A binder for this site on the bacterial ribosomal protein bL17 faces a mixed chemical problem. The surface is rich in lysine and arginine, but it also offers nonpolar side chains on its strands and acidic ones in its loops, so charge and shape have to be matched locally.

The target sequence is: MRHKKLSRRFSRTSSHRQAMMRNLAISLIEHEIIKTTVEKGKELRRFLEPLITKSKNDTLHSRRTVLSKLNSNSAVSKLFGDIGPRFSETNGGYLRVIKAGFREGDKADICYIELTNRPDPEQLDSSDSEVVAEESN

The starting antibody Fv is: VH: EVQLQESGPGLVKPSETLSLTCTVSGFSIRGYAMSWVRQPPGKGLEWLGVMFLDGDTAYNSVFKSRLTISKDNSKNQVSLKLSSVTAADTAVYYCARLWPSVNKKAYWGQGTLVTVSS VL: DIVLTQSPDSLAVSLGERATINCRASESLDDDGDDELHWFQQKPGQPPKLLIYRDSNRASGIPDRFSGSGSRTDFTLTISSLQAEDVAVYYCHQYINSYPTFGGGTKVEIK

Predicted structure:
């Protein structure tokens, strides 16, 4: 009996979810607060808080480890150069999930996820939604 | 240095619209969710609704049909309108930033008493 | 909506003695290992003031005599040695789900 092809199980939804989580993390590092679903916000917190911990000890090894997770030089640079130092005196609690309620149009519980230490966004554009990034696709 | 100040008429007639404005100094409301909370005389705190950073709102379901929260980022103001008021709407009205920030504080205004009476 | 039930409704405690206030939530307030239950103090004629956030963390400027404990649905605020300035109404508060809610309040008085 010839071997049946394995093509039906080579596709990995895990790799698509990892890419989405990486993109959410890069967006959060850039904007410091984003809007998403509660499920994704909590998963993002679990993904990104360990990386914030690593960013408090700026070494070549730490940067390489975080870069392998984020695959973004700009995100790593901001994380180690700016965000990590803000939390030097804090152990944990770097991200807050703010529940925004269930919206029938979205069929999901919505949240904002933010850095607990972020600068006041004094110079935003005139759009009220500019601070908040949505997941897309 | 952070200051939240509610302003508006202290007396409103039944069936009319209660309208209040919260003027904020010490931080930009662009970056934070802002809530309205009320307290009827001698009673507990009652959350009314929130204005999120991006202009989305969420309202207490009891008030949803009568309540509108809006903001003006350029004036750093958040406003409340409650239509078709009755004596049951007599309360001290507070604006607040309820979610703690980096300084581990929540911020409340001093509150303004609104009386609904003929 | 998450209902927060406080007990007792009022409490009279001698100066220097322990005051204990309970709050029970209708649903678990656990958020990835942290309980999203907060405590506010409201003195007569004043707006509420944050005492405790996420169950057991004291807000800025809050004396060590205030402590929070508990988990999931059952929470306690303790004032280890009541002072005259602690006469107030105390509210538990949550924002883990759809809408923020407050407990009914517990009035603390000097016996």
């Amino acid at each position: 009996m010839r071997h049946k092809k394995l093509s039906r199980r080579f596709s990995r939804t895990s790799s698509h979810r990892q890419a989405m989580m990486r993109n959410l993390a890069i967006s959060l590092i850039e904007h410091e607060i984003i809007k998403t679903t509660v499920e994704k916000g909590k998963e993002l917190r679990r993904f990104l808080e360990p990386l914030i911990t690593k960013s408090k000890n700026d070494t070549l090894h730490s940067r390489r480890t975080v870069l392998s997770k984020l695959n973004s030089n700009s995100a790593v640079s901001k994380l180690f150069g700016d965000i990590g130092p803000r939390f030097s005196e804090t152990n944990g609690g770097y991200l807050r999930v703010i529940k925004a309620g269930f919206r029938e149009g979205d069929k999901a519980d919505i949240c904002y996820i933010e850095l607990t230490n972020r600068p006041d966004p004094e110079q935003l554009d005139s759009s009220d939604s500019e601070v908040v990034a949505e997941e897309s696709n | 240095e952070v200051q939240l100040q509610e302003s508006g008429p202290g007396l409103v007639k039944p069936s009319e619209t209660l309208s209040l404005t919260c003027t904020v100094s010490g931080f930009s409301i662009r970056g934070y969710a802002m809530s309205w909370v009320r307290q009827p005389p001698g009673k507990g705190l009652e959350w009314l609704g929130v204005m999120f950073l991006d202009g989305d709102t969420a309202y207490n379901s009891v008030f949803k049909s009568r309540l509108t929260i809006s903001k003006d980022n350029s004036k750093n103001q958040v406003s409340l309108k409650l239509s078709s008021v009755t004596a049951a709407d007599t309360a001290v009205y507070y604006c607040a930033r309820l979610w703690p920030s980096v300084n581990k504080k929540a911020y409340w205004g001093q509150g303004t008493l609104v009386t609904v009476s003929s | 909506d998450i209902v927060l039930t406080q007990s007792p409704d009022s409490l009279a405690v001698s100066l220097g003695e322990r005051a204990t206030i309970n709050c029970r939530a209708s649903e678990s307030l656990d958020d990835d290992g942290d309980d999203e239950l907060h405590w506010f103090q409201q003195k007569p004629g004043q707006p509420p003031k944050l005492l405790i956030y996420r169950d057991s963390n004291r807000a800025s400027g809050i004396p060590d005599r205030f402590s929070g404990s508990g988990s999931r649905t059952d929470f306690t605020l303790t004032i280890s040695s009541l002072q005259a300035e602690d006469v107030a109404v105390y509210y538990c508060h949550q924002y883990i789900n759809s809408y923020p809610t407050f407990g009914g309040g517990t009035k603390v008085e000097i016996k």

Binder residues are marked VH or VL and numbered sequentially along each chain, not by an antibody scheme; unmarked residues are the target's. All structures and binding effects here are computed, not measured. Each round mutates the reference, the best design so far.

Is the VH A58N variant a poorer binder than the starting reference?

Prediction: No, a better one. Beside CDR-H2, the asparagine grazes A100 just as the alanine does, so local contacts do not explain the gain. Elsewhere, VL D31 gains a salt bridge to K99 and VH R30 settles against V131. This variant becomes the reference.

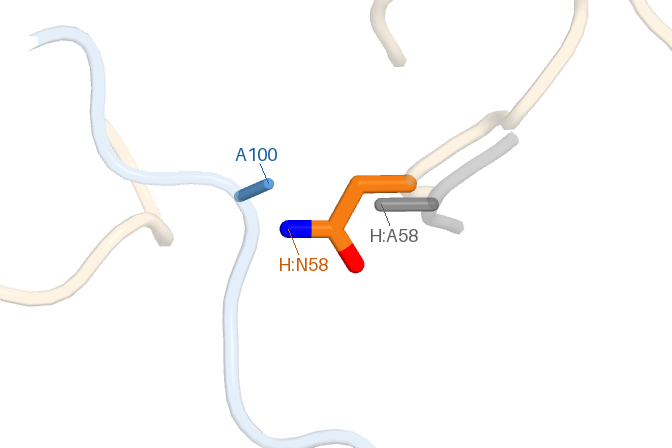
VH A58N near A100, with the old side chain gray, the new one orange and target residues blue. Each close-up shows one of several predicted models, with close polar atoms joined by dashes; the description keeps to bonds found in a majority of the models.

Should I prioritize VH Y32K + VL D32I?

Prediction: No, binding falls sharply, and no reliable complex emerges. In the reference, VL D32 in CDR-L1 forms salt bridges with R45 and R46, which isoleucine cannot do. VH Y32 skims R118 and D120, so lysine there could bring like charges together. Either mutation may be responsible.

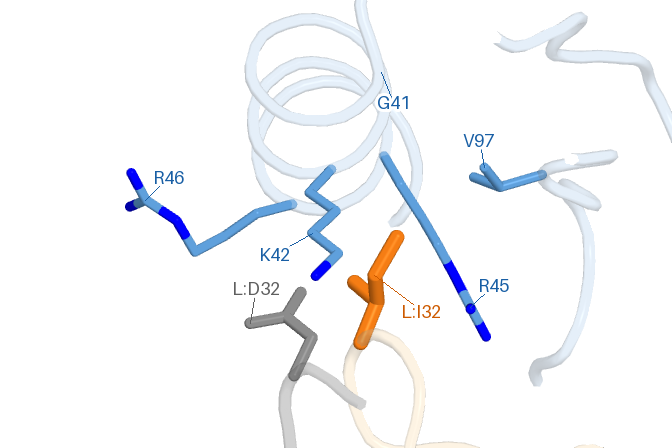
VL D32I with K42, R45 and R46.

Does VH G31R + Y32F + W99F + K104Q retain less affinity than the reference?

Prediction: No, it holds more. In CDR-H1, VH F32 rests against R118, which the tyrosine only brushes. VH R31 keeps the glycine's backbone hydrogen bond to R118, despite their like charges. In CDR-H3, VH F99 covers R96 and I98 as tryptophan does, and VH Q104 just reaches N117. Closer packing and the removal of a lysine may help, but none is tested alone. All four carry forward.

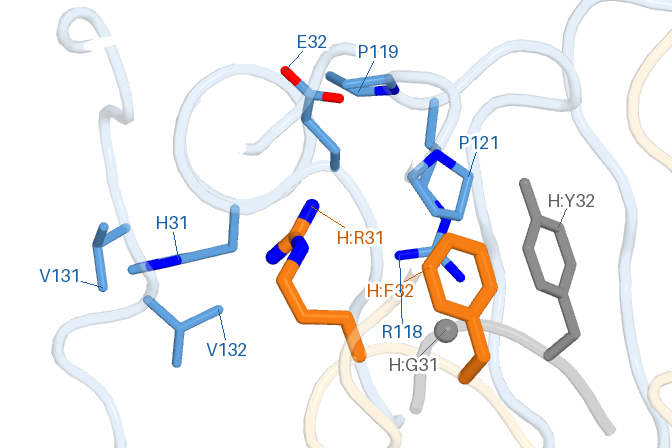
VH G31R + Y32F with H31, E32, R118 and P119.

How does VH F27Y look for binding?

Prediction: Unremarkable, with binding about unchanged. The phenylalanine in CDR-H1 has no lasting target contact, and tyrosine merely grazes D120, while VH V102 loses its backbone hydrogen bond to T116. The reference stays.

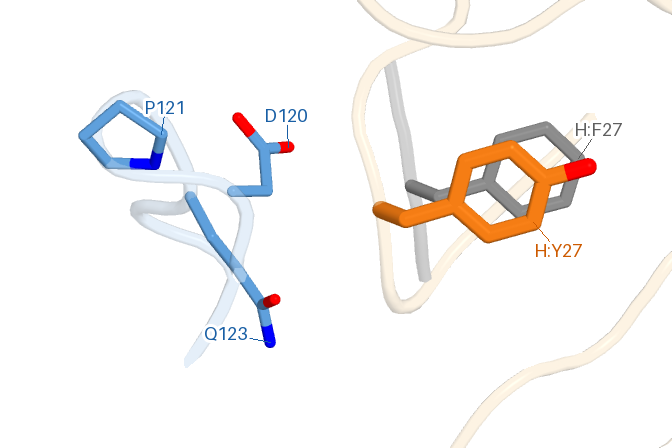
VH F27Y with D120, P121 and Q123.

Does VH D56S + F99W + S101A + VL Y95D make this a weaker binder?

Prediction: Yes, weaker. VH S56 gives up the aspartate's salt bridges to K35 and R103, and VH A101 lacks the hydroxyl that bonds to the T116 backbone. VH W99 keeps I98 but leaves R96, and VL D95 loses a light touch on I98 and K99. The lost polar contacts are plausible causes.

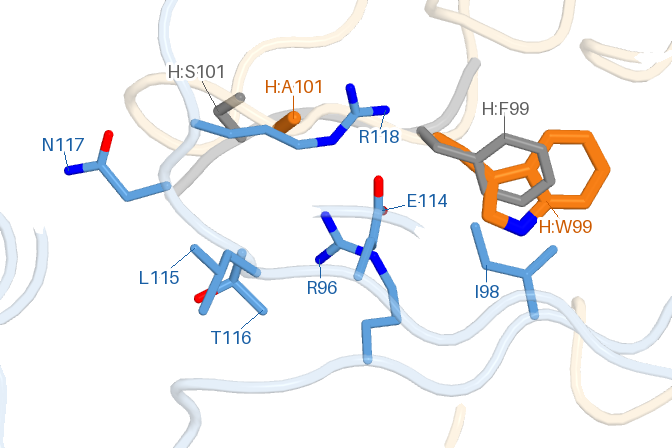
VH F99W + S101A with R96, I98, T116 and N117.

What is the expected affinity change for VH F32Y + P100V + S101T + V102K?

Prediction: A decrease. VH Y32 adds hydrogen bonds to D120 and the R118 backbone, and VH V100 keeps the backbone bond to R96. However, VH T101 loses the serine's bond to T116, and VH K102 trades packing on T90 and T116 for N117. New hydrogen bonds evidently do not guarantee a net gain.

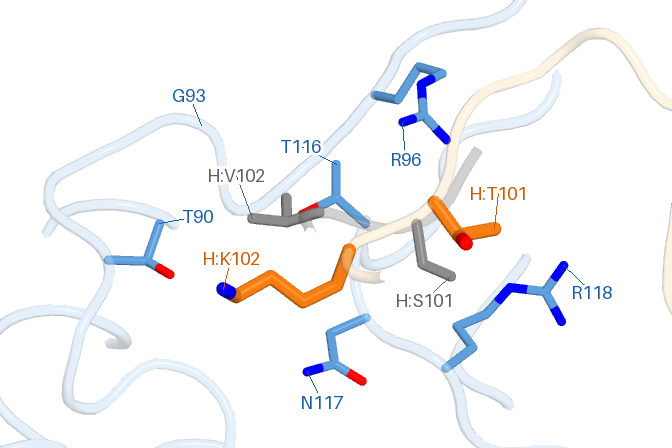
VH V102K + S101T with T90, R96, T116 and N117.

Is VH V102K + VL Y99S a poorer binder than the reference?

Prediction: No, a better one. The lysine gives up valine's packing and backbone bond, only skimming T116, N117 and R118, and neither residue at VL 99 holds a target contact. The benefit may come from rearrangement: VH R97 now pairs with D120, VH S101 bonds to the R118 backbone, and VL S98 rests on K99. Since VH V102K also appears in the previous round, its setting seems to matter. Both mutations join the reference.

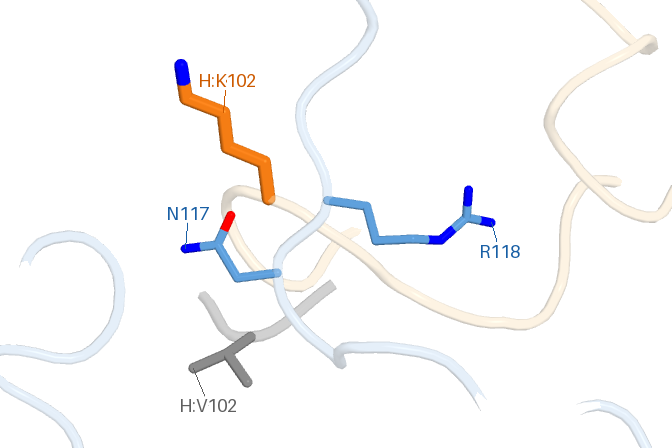
VH V102K with N117 and R118, the old binder superimposed on the new pose.

Should I prioritize VH D54G?

Prediction: No, binding falls. This CDR-H2 aspartate forms a salt bridge with K35 and both packs against and hydrogen-bonds to Y112. Glycine scarcely reaches Y112. VH D56 takes over the Y112 contacts, apparently without making up for the missing carboxylate.

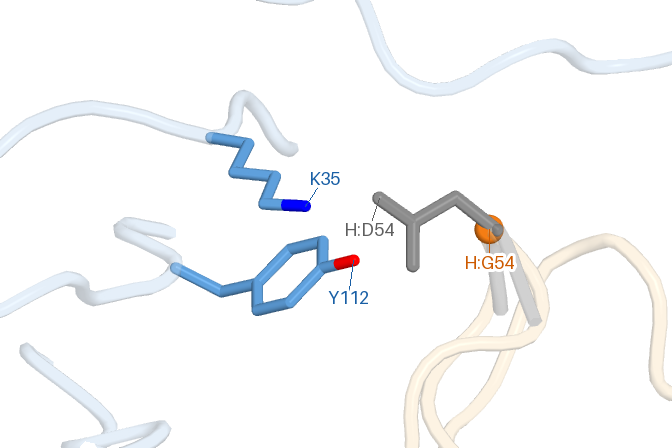
VH D54G with K35 and Y112.

Does VH F52V + N58Y + R97V + VL I96T retain less affinity?

Prediction: Yes, far less, with no dependable bound arrangement to inspect. In the reference, VH F52 spans I98, A100 and Y112, VH N58 lies against A100, and VL I96 bonds through its backbone to K99. Valine would cover less of that patch than phenylalanine, and VH V97 cannot pair with D120, but the causes cannot be separated.

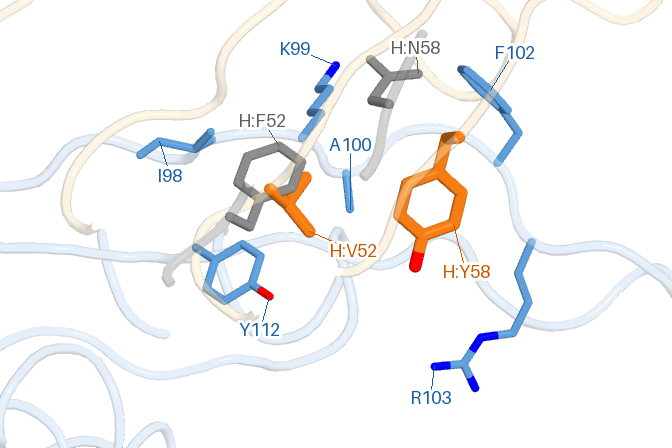
VH F52V + N58Y with I98, A100 and Y112.

How does VH S28A + R97G + P100I + VL S98F look for binding?

Prediction: Very poor; binding deteriorates steeply and the complex cannot be placed with confidence. VH S28 has no regular contact to lose, but the partner of D120 is again removed. Replacing VH P100, whose backbone bonds to R96, may loosen CDR-H3, and phenylalanine at VL 98 may crowd K99.

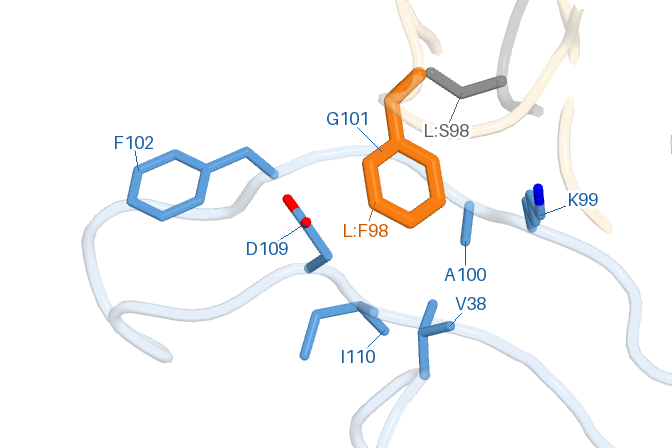
VL S98F with K99, A100 and G101.

Does VH R31G + D54L + Q104S + VL Y95F make this a weaker binder?

Prediction: Yes, much weaker. VH L54 packs against K35, Y112 and V132 but cannot form the salt bridge, echoing the glycine result. VH S104 loses the glutamine's bond to the T116 backbone, and VH S101 releases R118. VH G31 keeps its backbone bond and VL F95 still meets I98, so the lost polar pairings are likelier causes.

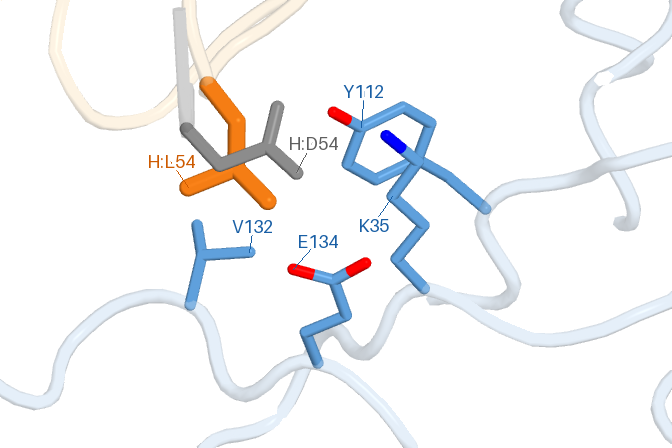
VH D54L with K35, Y112 and V132.

What is the expected affinity change for VL S98G?

Prediction: A decrease. The CDR-L3 serine rests on K99, whereas glycine makes no lasting contact. Lost packing or a more flexible loop may outweigh the contacts gained by VH L53 on V132 and VL D32 on K42.

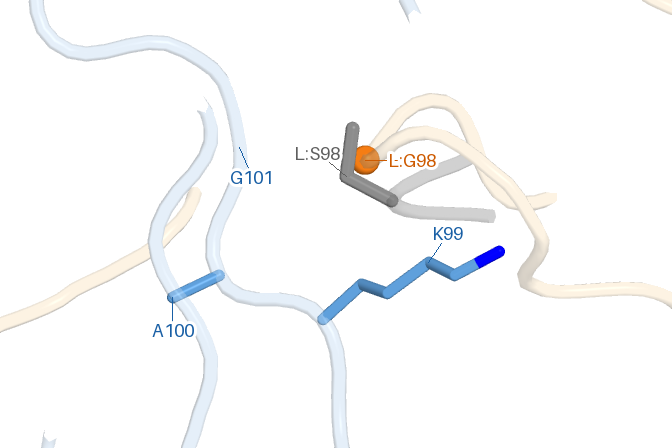
VL S98G with K99, A100 and G101.

Is VH S28R + S101N + K102V + VL Y95L a poorer binder than the reference?

Prediction: Yes, far poorer. VH R28 gains a salt bridge to E122, and VH V102 returns to T90. But VH N101 lies against T116 and N117 without serine's bond to R118, VL L95 leaves I98, and VH R97 parts from D120. The gain at the edge probably cannot offset these losses.

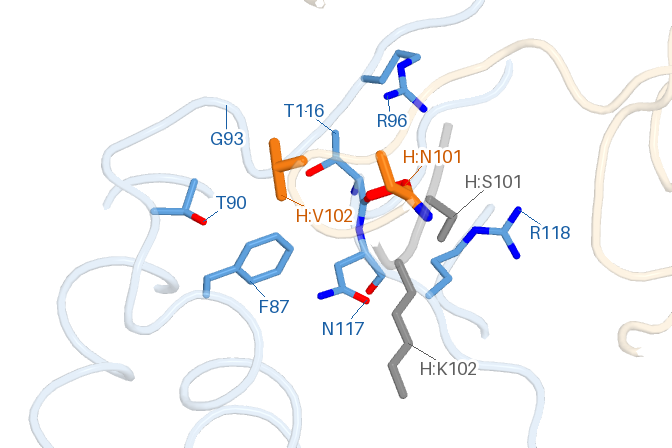
VH S101N + K102V with T90, T116, N117 and R118.

Should I prioritize VH R31D + VL N97F?

Prediction: No, binding falls sharply. Aspartate removes the like-charge pairing with R118 and keeps the backbone bond, but forms no salt bridge. VL F97 presses on K99, which asparagine only brushes. Meanwhile VL D31 loses K99, VH S101 loses R118, and VL D34 sits near the like-charged E49. These indirect changes may explain the drop.

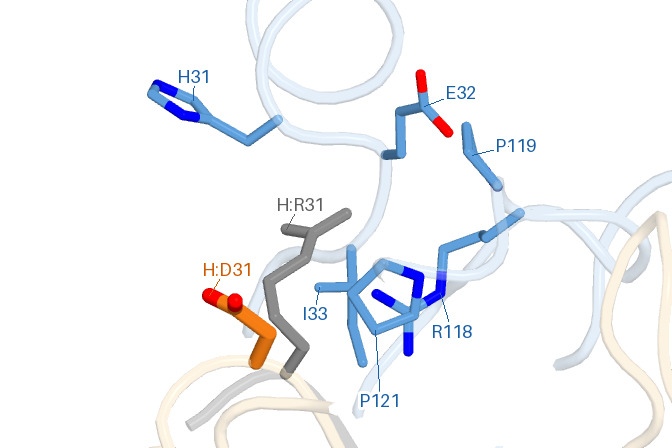
VH R31D with H31, E32, I33 and R118.

The best design overall comes from round seven and carries VH G31R + Y32F + A58N + W99F + V102K + K104Q + VL Y99S. It has a confidently modelled interface and is predicted to bind far better than the start.

Its sequence is: VH: EVQLQESGPGLVKPSETLSLTCTVSGFSIRRFAMSWVRQPPGKGLEWLGVMFLDGDTNYNSVFKSRLTISKDNSKNQVSLKLSSVTAADTAVYYCARLFPSKNQKAYWGQGTLVTVSS VL: DIVLTQSPDSLAVSLGERATINCRASESLDDDGDDELHWFQQKPGQPPKLLIYRDSNRASGIPDRFSGSGSRTDFTLTISSLQAEDVAVYYCHQYINSSPTFGGGTKVEIK

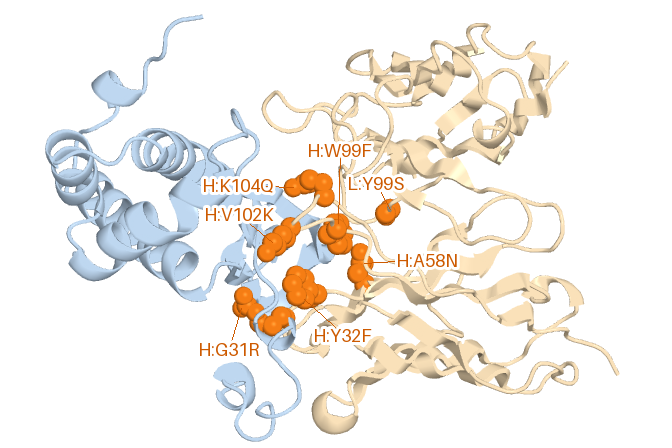
The final complex, with the target pale blue, the binder pale orange and side chains that differ from the start as orange spheres.

For this target, the predictions favor carboxylates facing the basic clusters: VH D54 and D56 at K35, and VL D31 and D32 across K42, R45, R46 and K99. They favor aromatics at VH 52, VH 99 and VL 95 around I98, and phenylalanine at VH 32 against R118. The loop from T116 to D120 appears to want polar partners, namely VH R97, S101 and Q104, while K99 suits a serine at VL 98.

The predictions argue against removing the VH D54 carboxylate or trimming VL S98 to glycine, each tested alone. On less direct evidence, they also discourage replacing VH R97 or S101, stripping the acid from VL D32, and putting bulky rings at VL 97 or 98.